The target was a STAS domain-containing protein from Gammaproteobacteria.

Target sequence: MNTIKDDKYMVVYQPEQANIIFSGSFMLNGTSAYEPILELMKTAAEEQTINPLTIDIRQLQFINSSGINMMTKFVMYITEVKQLKTEVILLITQTTTWQRKLSINLQRLMPSLQEKLA

Starting minibinder sequence: NRFRENLEEFLSEGGDERQLFVQFIILDALIDLMEENPDIDPEEAIDEFEELGNKFEDKFEDAEDDEEAAEAFEELEQEVREIVRRFQ

Here is the predicted structure of the unmutated complex.
Amino acid sequence: MNTIKDDKYMVVYQPEQANIIFSGSFMLNGTSAYEPILELMKTAAEEQTINPLTIDIRQLQFINSSGINMMTKFVMYITEVKQLKTEVILLITQTTTWQRKLSINLQRLMPSLQEKLA
Amino acid sequence: NRFRENLEEFLSEGGDERQLFVQFIILDALIDLMEENPDIDPEEAIDEFEELGNKFEDKFEDAEDDEEAAEAFEELEQEVREIVRRFQ
């Protein structure tokens, strides 16, 4: 399954483009509600061995505490749990200050993470 | 001084930006703890700080004015320090 969709948010994995797109407002209740999204991201990171995997959050309007922790677990999965070689690009919009703060913190956990502005 | 600067920035934010600012303070503290204490179980630390973030999401959503929000922010800073102490 490559799409997780709700009235308020969507996650789409595009395997041929090595791209995961987040859109809308993520306010899921608790860690267990984020597990399907985390598993989609882990699967993408394991599948994408040639081209960098892009995590596109330009359309992400809001993300709650459990969502941010899900992102933390994703980068730790790559670097600490599995030690994958997957290159990751975080694609953010320049007009959103909080996305830059998220990028900076994720880069502390995964120094190889690349930030891309568009 | 850092507390005062964070409180001033927090109060200058509104709505969703205020919530996100808080989550990044929590995330900064988590990462600081893990960097300073490389022997701790990162999953345990992540879970503790997630629980804290969830608790304070509710408190900030329920705050009726800036005075209540500032009080909740002060409580958050104290609870962050308490969690950090338990891991050290």

All structures were computer models, and every effect on binding was predicted from them rather than measured.

## Mutant 1

Leu20Trp + Gly53Tyr in the binder gave a predicted impairment, so the starting design was retained. On helix 2, Trp20 kept leucine's contacts with target Phe62 and Trp98 and added Ile63; on helix 3, Tyr53 rested against target Ser65, which glycine had only grazed. Binder Gln23 and Glu57 lost their hydrogen bonds to that serine, perhaps through crowding, although neither change was tested alone.

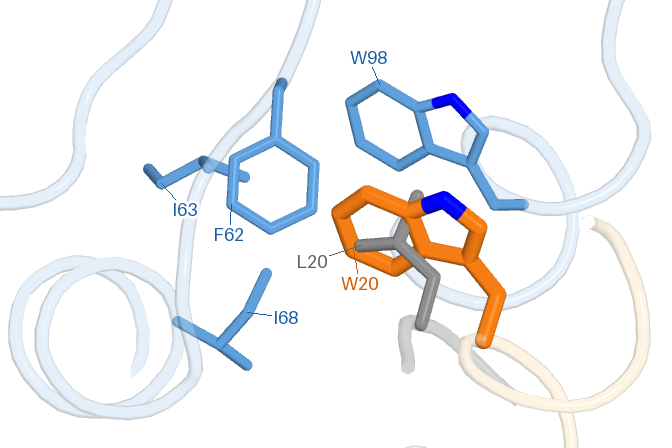
Leu20Trp near target Phe62, Ile63 and Trp98, with the old side chain gray, the new one orange and target residues blue. These views use one predicted model apiece and draw its polar contacts as dashes; the text follows the consensus of the predictions, so the two can differ.

## Mutant 2

After Phe21Asn, the predicted affinity was about the same, and the change was dropped. On helix 2, asparagine hydrogen-bonded to target Lys101, which phenylalanine had scarcely reached. Such a bond may do little more than replace bonds to water.

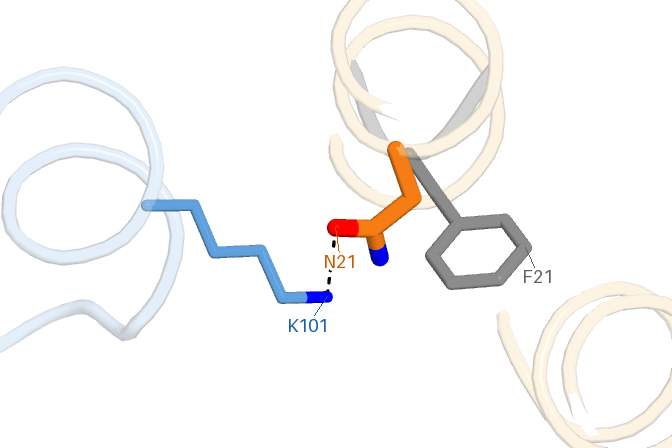
Phe21Asn beside target Lys101.

## Mutant 3

The model estimated that Asp32Glu + Glu57Arg diminished binding, and both were discarded. Despite keeping its charge, the longer Glu32 on helix 2 lost the salt bridge to target Arg108. On helix 3, Arg57 gave up glutamate's hydrogen bond to the backbone of target Ser65 and found no lasting partner. Either loss could have been responsible.

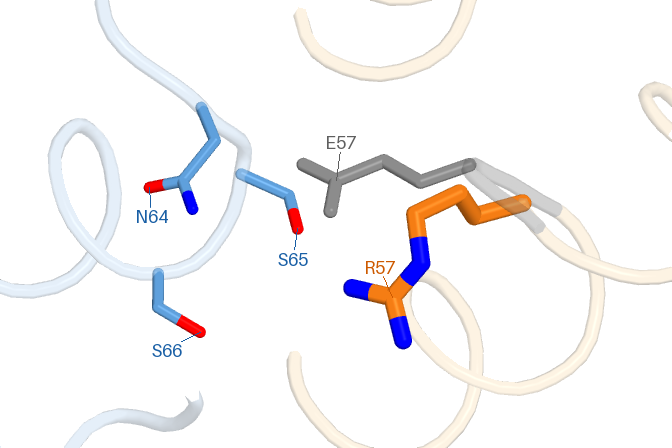
Glu57Arg near target Asn64, Ser65 and Ser66.

## Mutant 4

With Gly53Tyr + Asn54His, the binder was expected to bind less tightly, and the pair was rejected. His54 on helix 3 lost asparagine's hydrogen bond to target Ser66, while Tyr53 again lay against target Ser65, whose bonds to binder Gln23 and Glu57 disappeared. Both Tyr53 mutants thus suggested, without proving, that these serines left little room for a ring.

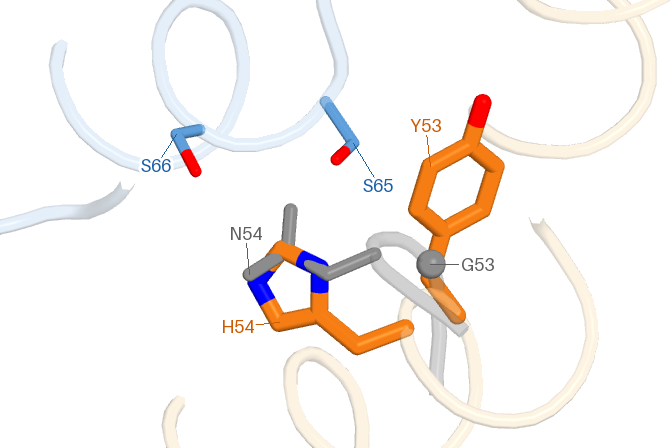
Gly53Tyr + Asn54His beside target Ser65 and Ser66.

## Mutant 5

Leu20Met + Glu35Asp was computed to be roughly neutral and was not kept. Flexible Met20 preserved the hydrophobic contacts with target Phe62 and Trp98 and added Ile63. Further along helix 2, the shorter Asp35 still formed a salt bridge with target Arg108, so both positions retained their chemistry.

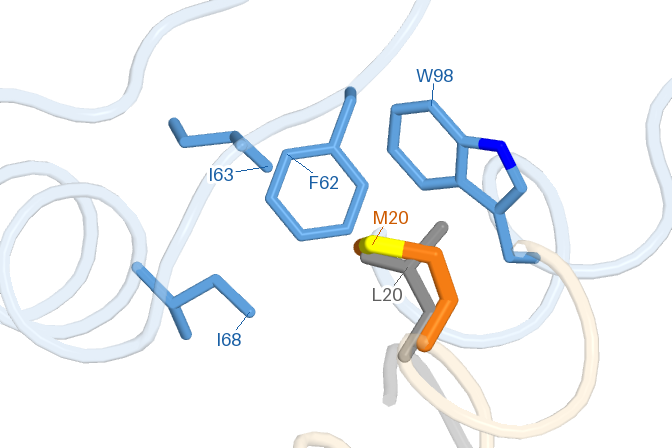
Leu20Met near target Phe62, Ile63 and Trp98.

## Mutant 6

After Ile31Thr, the modelled affinity was essentially unchanged, and isoleucine stayed. On helix 2, Ile31 had lain against target Asn105, Arg108 and Leu109. The smaller threonine kept the Leu109 contact and hydrogen-bonded to Asn105, possibly offsetting the lost packing.

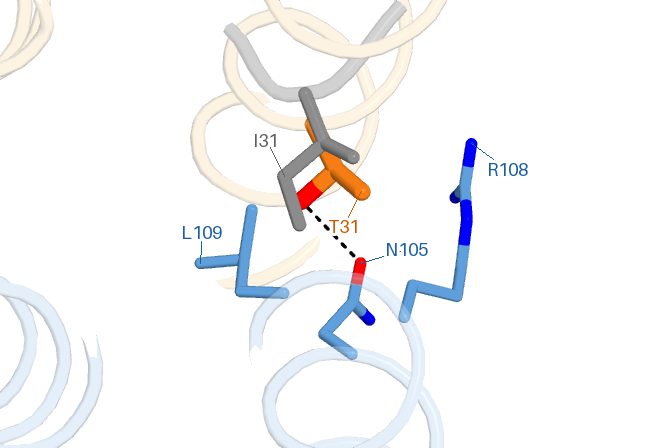
Ile31Thr near target Asn105, Arg108 and Leu109.

## Mutant 7

The model estimated that Phe49Tyr weakened binding, so it was discarded. Phe49 on helix 3 had only brushed target Asn69, and tyrosine made no stable target contact. The hydroxyl may have acted indirectly, since binder Gln23 lost its hydrogen bond to target Ser65 and binder Asp47 its salt bridge to target Lys73.

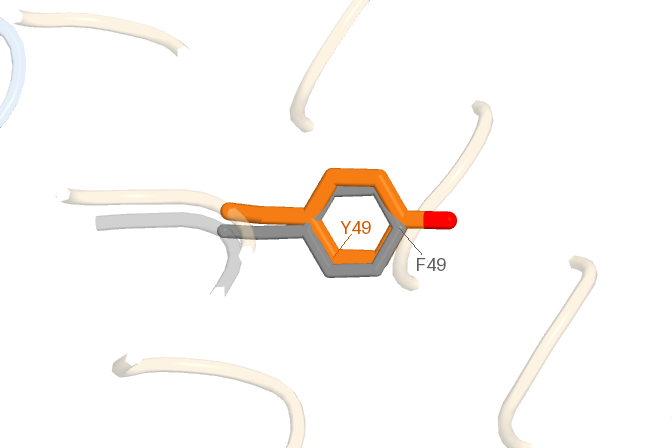
Phe49Tyr, with no target residue near enough to be drawn.

## Mutant 8

With Asp16Asn, the binder was expected to bind about as tightly, and aspartate was retained. Both side chains rested on target Phe62 from helix 2, suggesting that this contact did not need a charge.

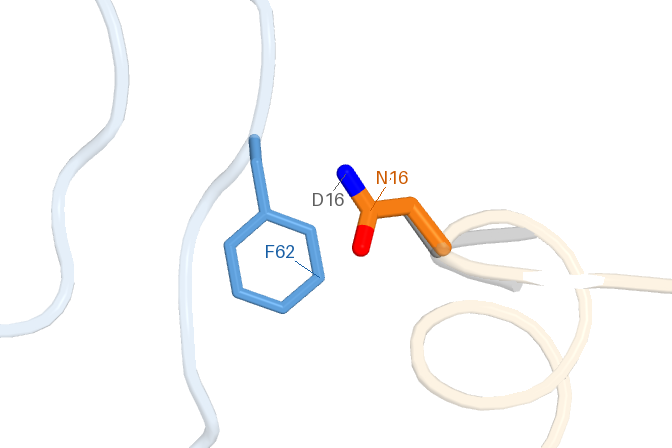
Asp16Asn beside target Phe62.

## Mutant 9

Leu27Met + Asp47Leu made little predicted difference and was set aside. On helix 2, Met27 extended leucine's contact with target Asn105 to the hydrophobic Ile68, Leu102 and Leu106. On helix 3, uncharged Leu47 forfeited the salt bridge to target Lys73. The effects may have cancelled, or both may have been small.

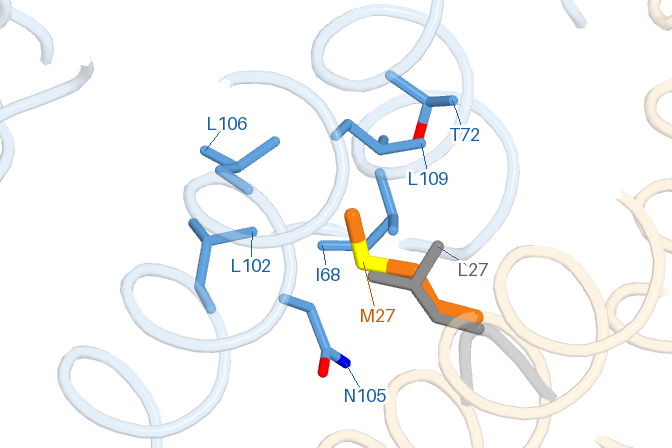
Leu27Met among target Ile68, Leu102, Asn105 and Leu106.

## Mutant 10

After Leu20Gln + Leu27Phe, the predicted affinity was higher, and this mutant became the best design so far. Gln20 still lay against target Phe62 and Trp98, but its amide also hydrogen-bonded to the backbone of target Ile63, which a leucine side chain cannot do. Phe27 kept the contact with target Asn105 and reached the hydrophobic Ile68 and Leu102. Either change could have supplied the gain.

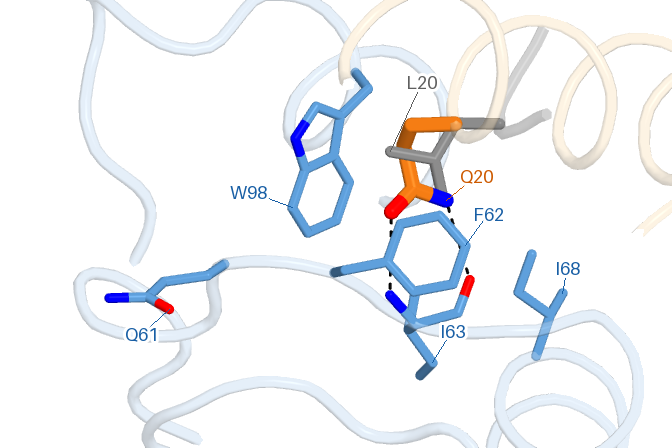
Leu20Gln near target Phe62, Ile63 and Trp98.

## Mutant 11

The model estimated that Pro42Lys left binding close to that of the best design so far, and the mutant was not adopted. On helix 3, lysine kept proline's contact with target Met76 and added a salt bridge to target Glu80. The cost of ordering a flexible side chain may have absorbed the benefit.

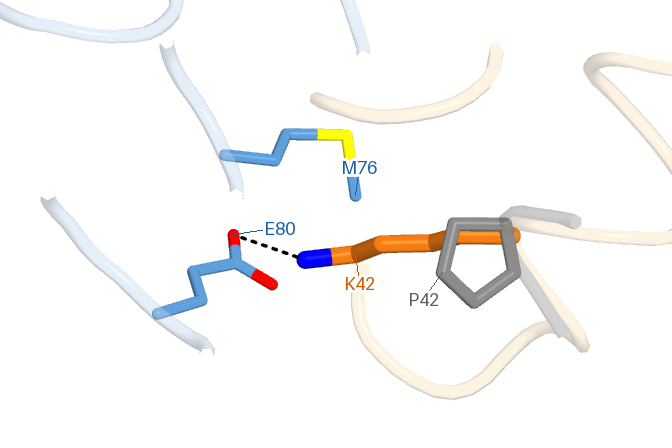
Pro42Lys beside target Met76 and Glu80.

## Mutant 12

With Asp28Tyr + Asp32Gln, the binder was expected to bind far less tightly, and both were rejected. Tyr28 lost aspartate's hydrogen bond to target Asn105, while Gln32 replaced the salt bridge to target Arg108 with a hydrogen bond. Removing two negative charges from helix 2 near this arginine was a plausible cause, although tyrosine's bulk may have contributed.

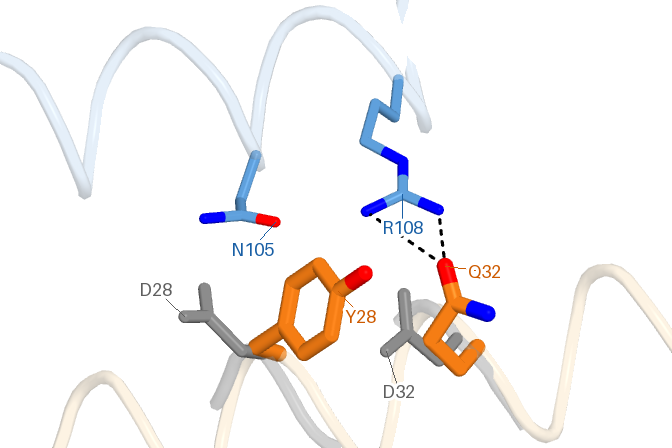
Asp28Tyr + Asp32Gln near target Asn105 and Arg108.

## Mutant 13

Phe24Trp + Glu50Thr was predicted to be about neutral and was not carried forward. On helix 2, Phe24 had touched target Ile68, Trp98, Lys101 and Leu102, whereas the larger tryptophan kept only Lys101. On helix 3, Thr50 exchanged hydrogen bonds to target Thr31 and Ser66 for one to Asn69. A salt bridge gained between binder Asp28 and target Arg108 may have helped compensate.

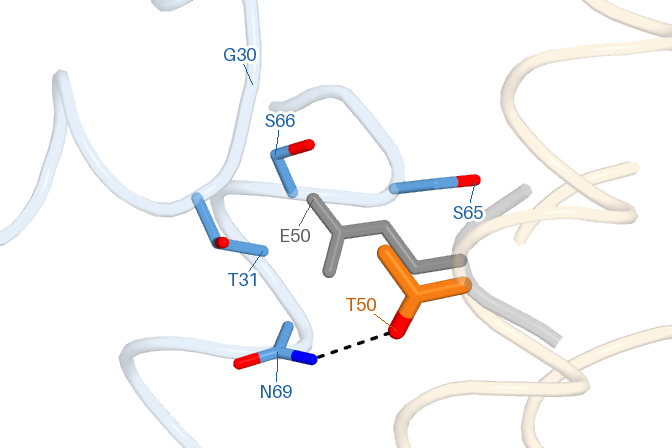
Glu50Thr near target Thr31, Ser65, Ser66 and Asn69.

## Mutant 14

After Phe24Leu, the computed affinity rose, making this the best design so far. Leucine kept only target Trp98 and Leu102 among phenylalanine's partners, and binder Asp28 gained a salt bridge to target Arg108. The smaller hydrophobic side chain may have let helix 2 settle more favorably despite touching less of the target.

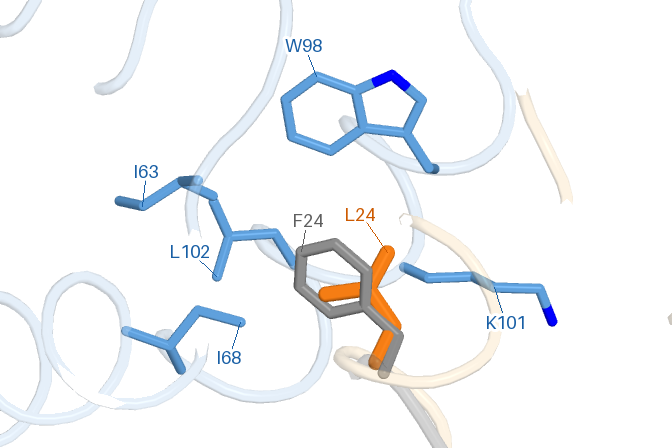
Phe24Leu among target Ile68, Trp98, Lys101 and Leu102.

## Mutant 15

The model estimated that Ile46His reduced binding, so isoleucine stayed. On helix 3, Ile46 had touched target Asn69 and bonded to it through its own backbone. Histidine also hydrogen-bonded to Asn69 and reached target Thr72, but binder Pro42 lost contact with target Met76. A polar ring may have suited this site less well, though the contacts gave no clear explanation.

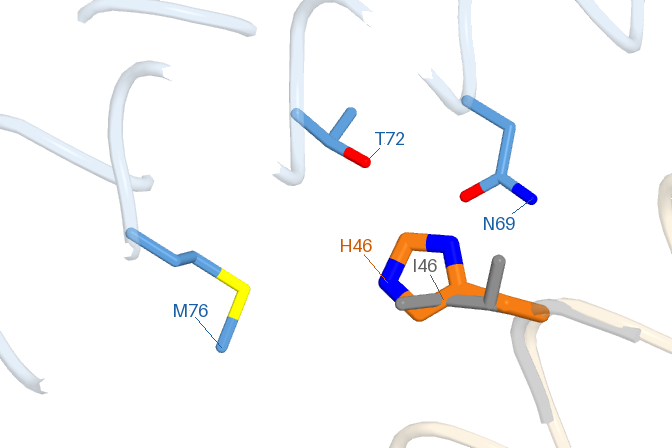
Ile46His near target Asn69, Thr72 and Met76.

## Mutant 16

With Gln20Leu, the binder was expected to bind much less tightly, and glutamine was retained. Leucine still contacted target Phe62 and Trp98 but lost the hydrogen bond to the backbone of target Ile63. This reversion isolated position 20 and implied that the bond mattered greatly in this design, despite packing gained elsewhere.

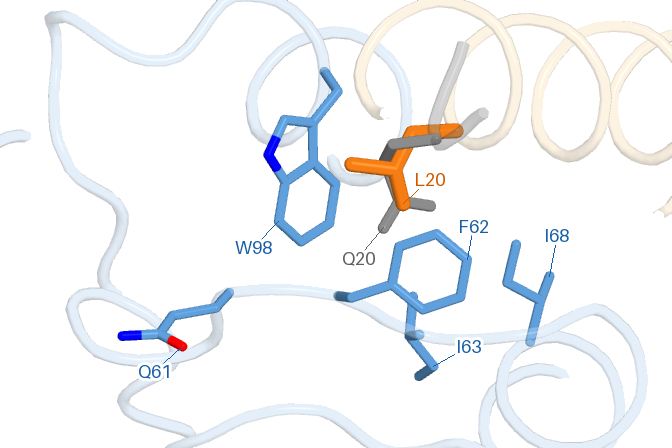
Gln20Leu near target Phe62, Ile63 and Trp98.

## Mutant 17

Phe27Glu had little predicted effect and was not kept. Glutamate held the contacts with target Ile68 and Asn105, lost Leu102 and Leu106, and hydrogen-bonded to target Thr72. An aromatic ring therefore seemed dispensable, perhaps because the polar bond made up for lost packing.

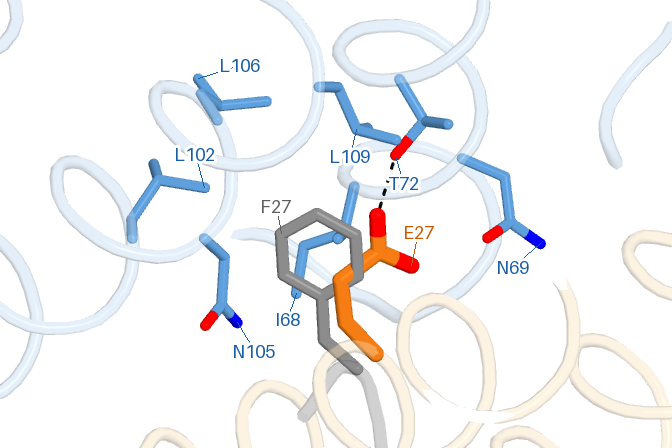
Phe27Glu among target Ile68, Thr72, Leu102 and Asn105.

## Mutant 18

After Pro42Lys + Glu50Asn, the predicted affinity was higher, and both changes were kept. Lys42 again touched target Met76 and paired with Glu80. Glu50 had hydrogen-bonded to target Thr31, Ser66 and Asn69; the shorter, neutral asparagine bonded to Ser65 and Ser66 and rested against Asn69. Pro42Lys alone had been neutral in an earlier design, which pointed to Asn50 or the combination, but Glu50Asn was never tested separately.

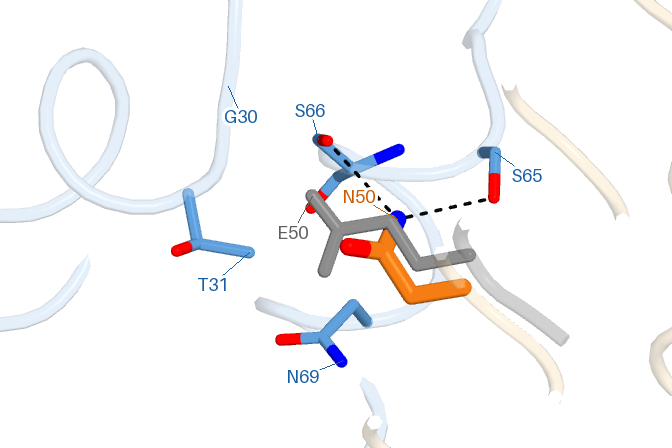
Glu50Asn near target Thr31, Ser65, Ser66 and Asn69.

## The final design

Mutant 18 was the best overall, carrying Leu20Gln + Phe24Leu + Leu27Phe + Pro42Lys + Glu50Asn. It was predicted to bind far better than the starting design, and its interface was modelled with confidence.

Final sequence: NRFRENLEEFLSEGGDERQQFVQLIIFDALIDLMEENPDIDKEEAIDEFNELGNKFEDKFEDAEDDEEAAEAFEELEQEVREIVRRFQ

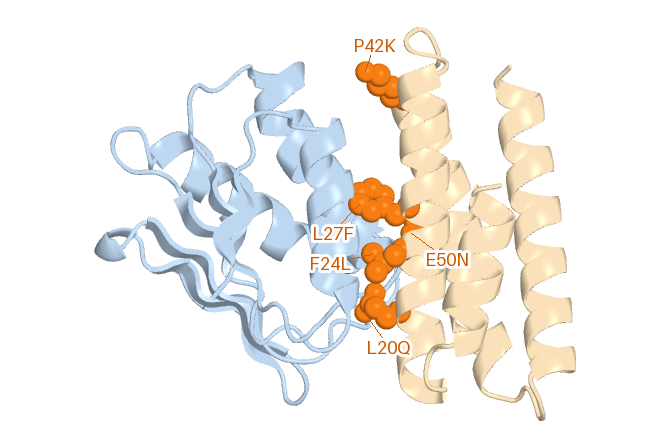
The final complex, with the target pale blue, the binder pale orange and the changed side chains as orange spheres.

## What the predictions favored

On binder helix 2, the predictions most clearly favored glutamine at position 20, which lay against target Phe62 and Trp98 while bonding to the Ile63 backbone. Position 24 did better with leucine than phenylalanine against target Trp98 and Leu102. Binder Phe27 and Ile31 covered the region around target Asn105 and Leu109, but tolerated glutamate and threonine, respectively. The acidic binder residues Asp28, Asp32 and Glu35 all paired with target Arg108.

On binder helix 3, the predictions preferred isoleucine to histidine at position 46, beside target Thr72 and Met76. They also favored, as a pair, a lysine at 42 facing target Glu80 and a short amide at 50 facing target Ser65 and Ser66.

The changes most to be avoided were returning binder position 20 to leucine and replacing the acids at 28 and 32 together. Phe49Tyr, Asp32Glu + Glu57Arg and both mutants containing Gly53Tyr were also disfavored. An added contact alone was no guarantee of tighter predicted binding.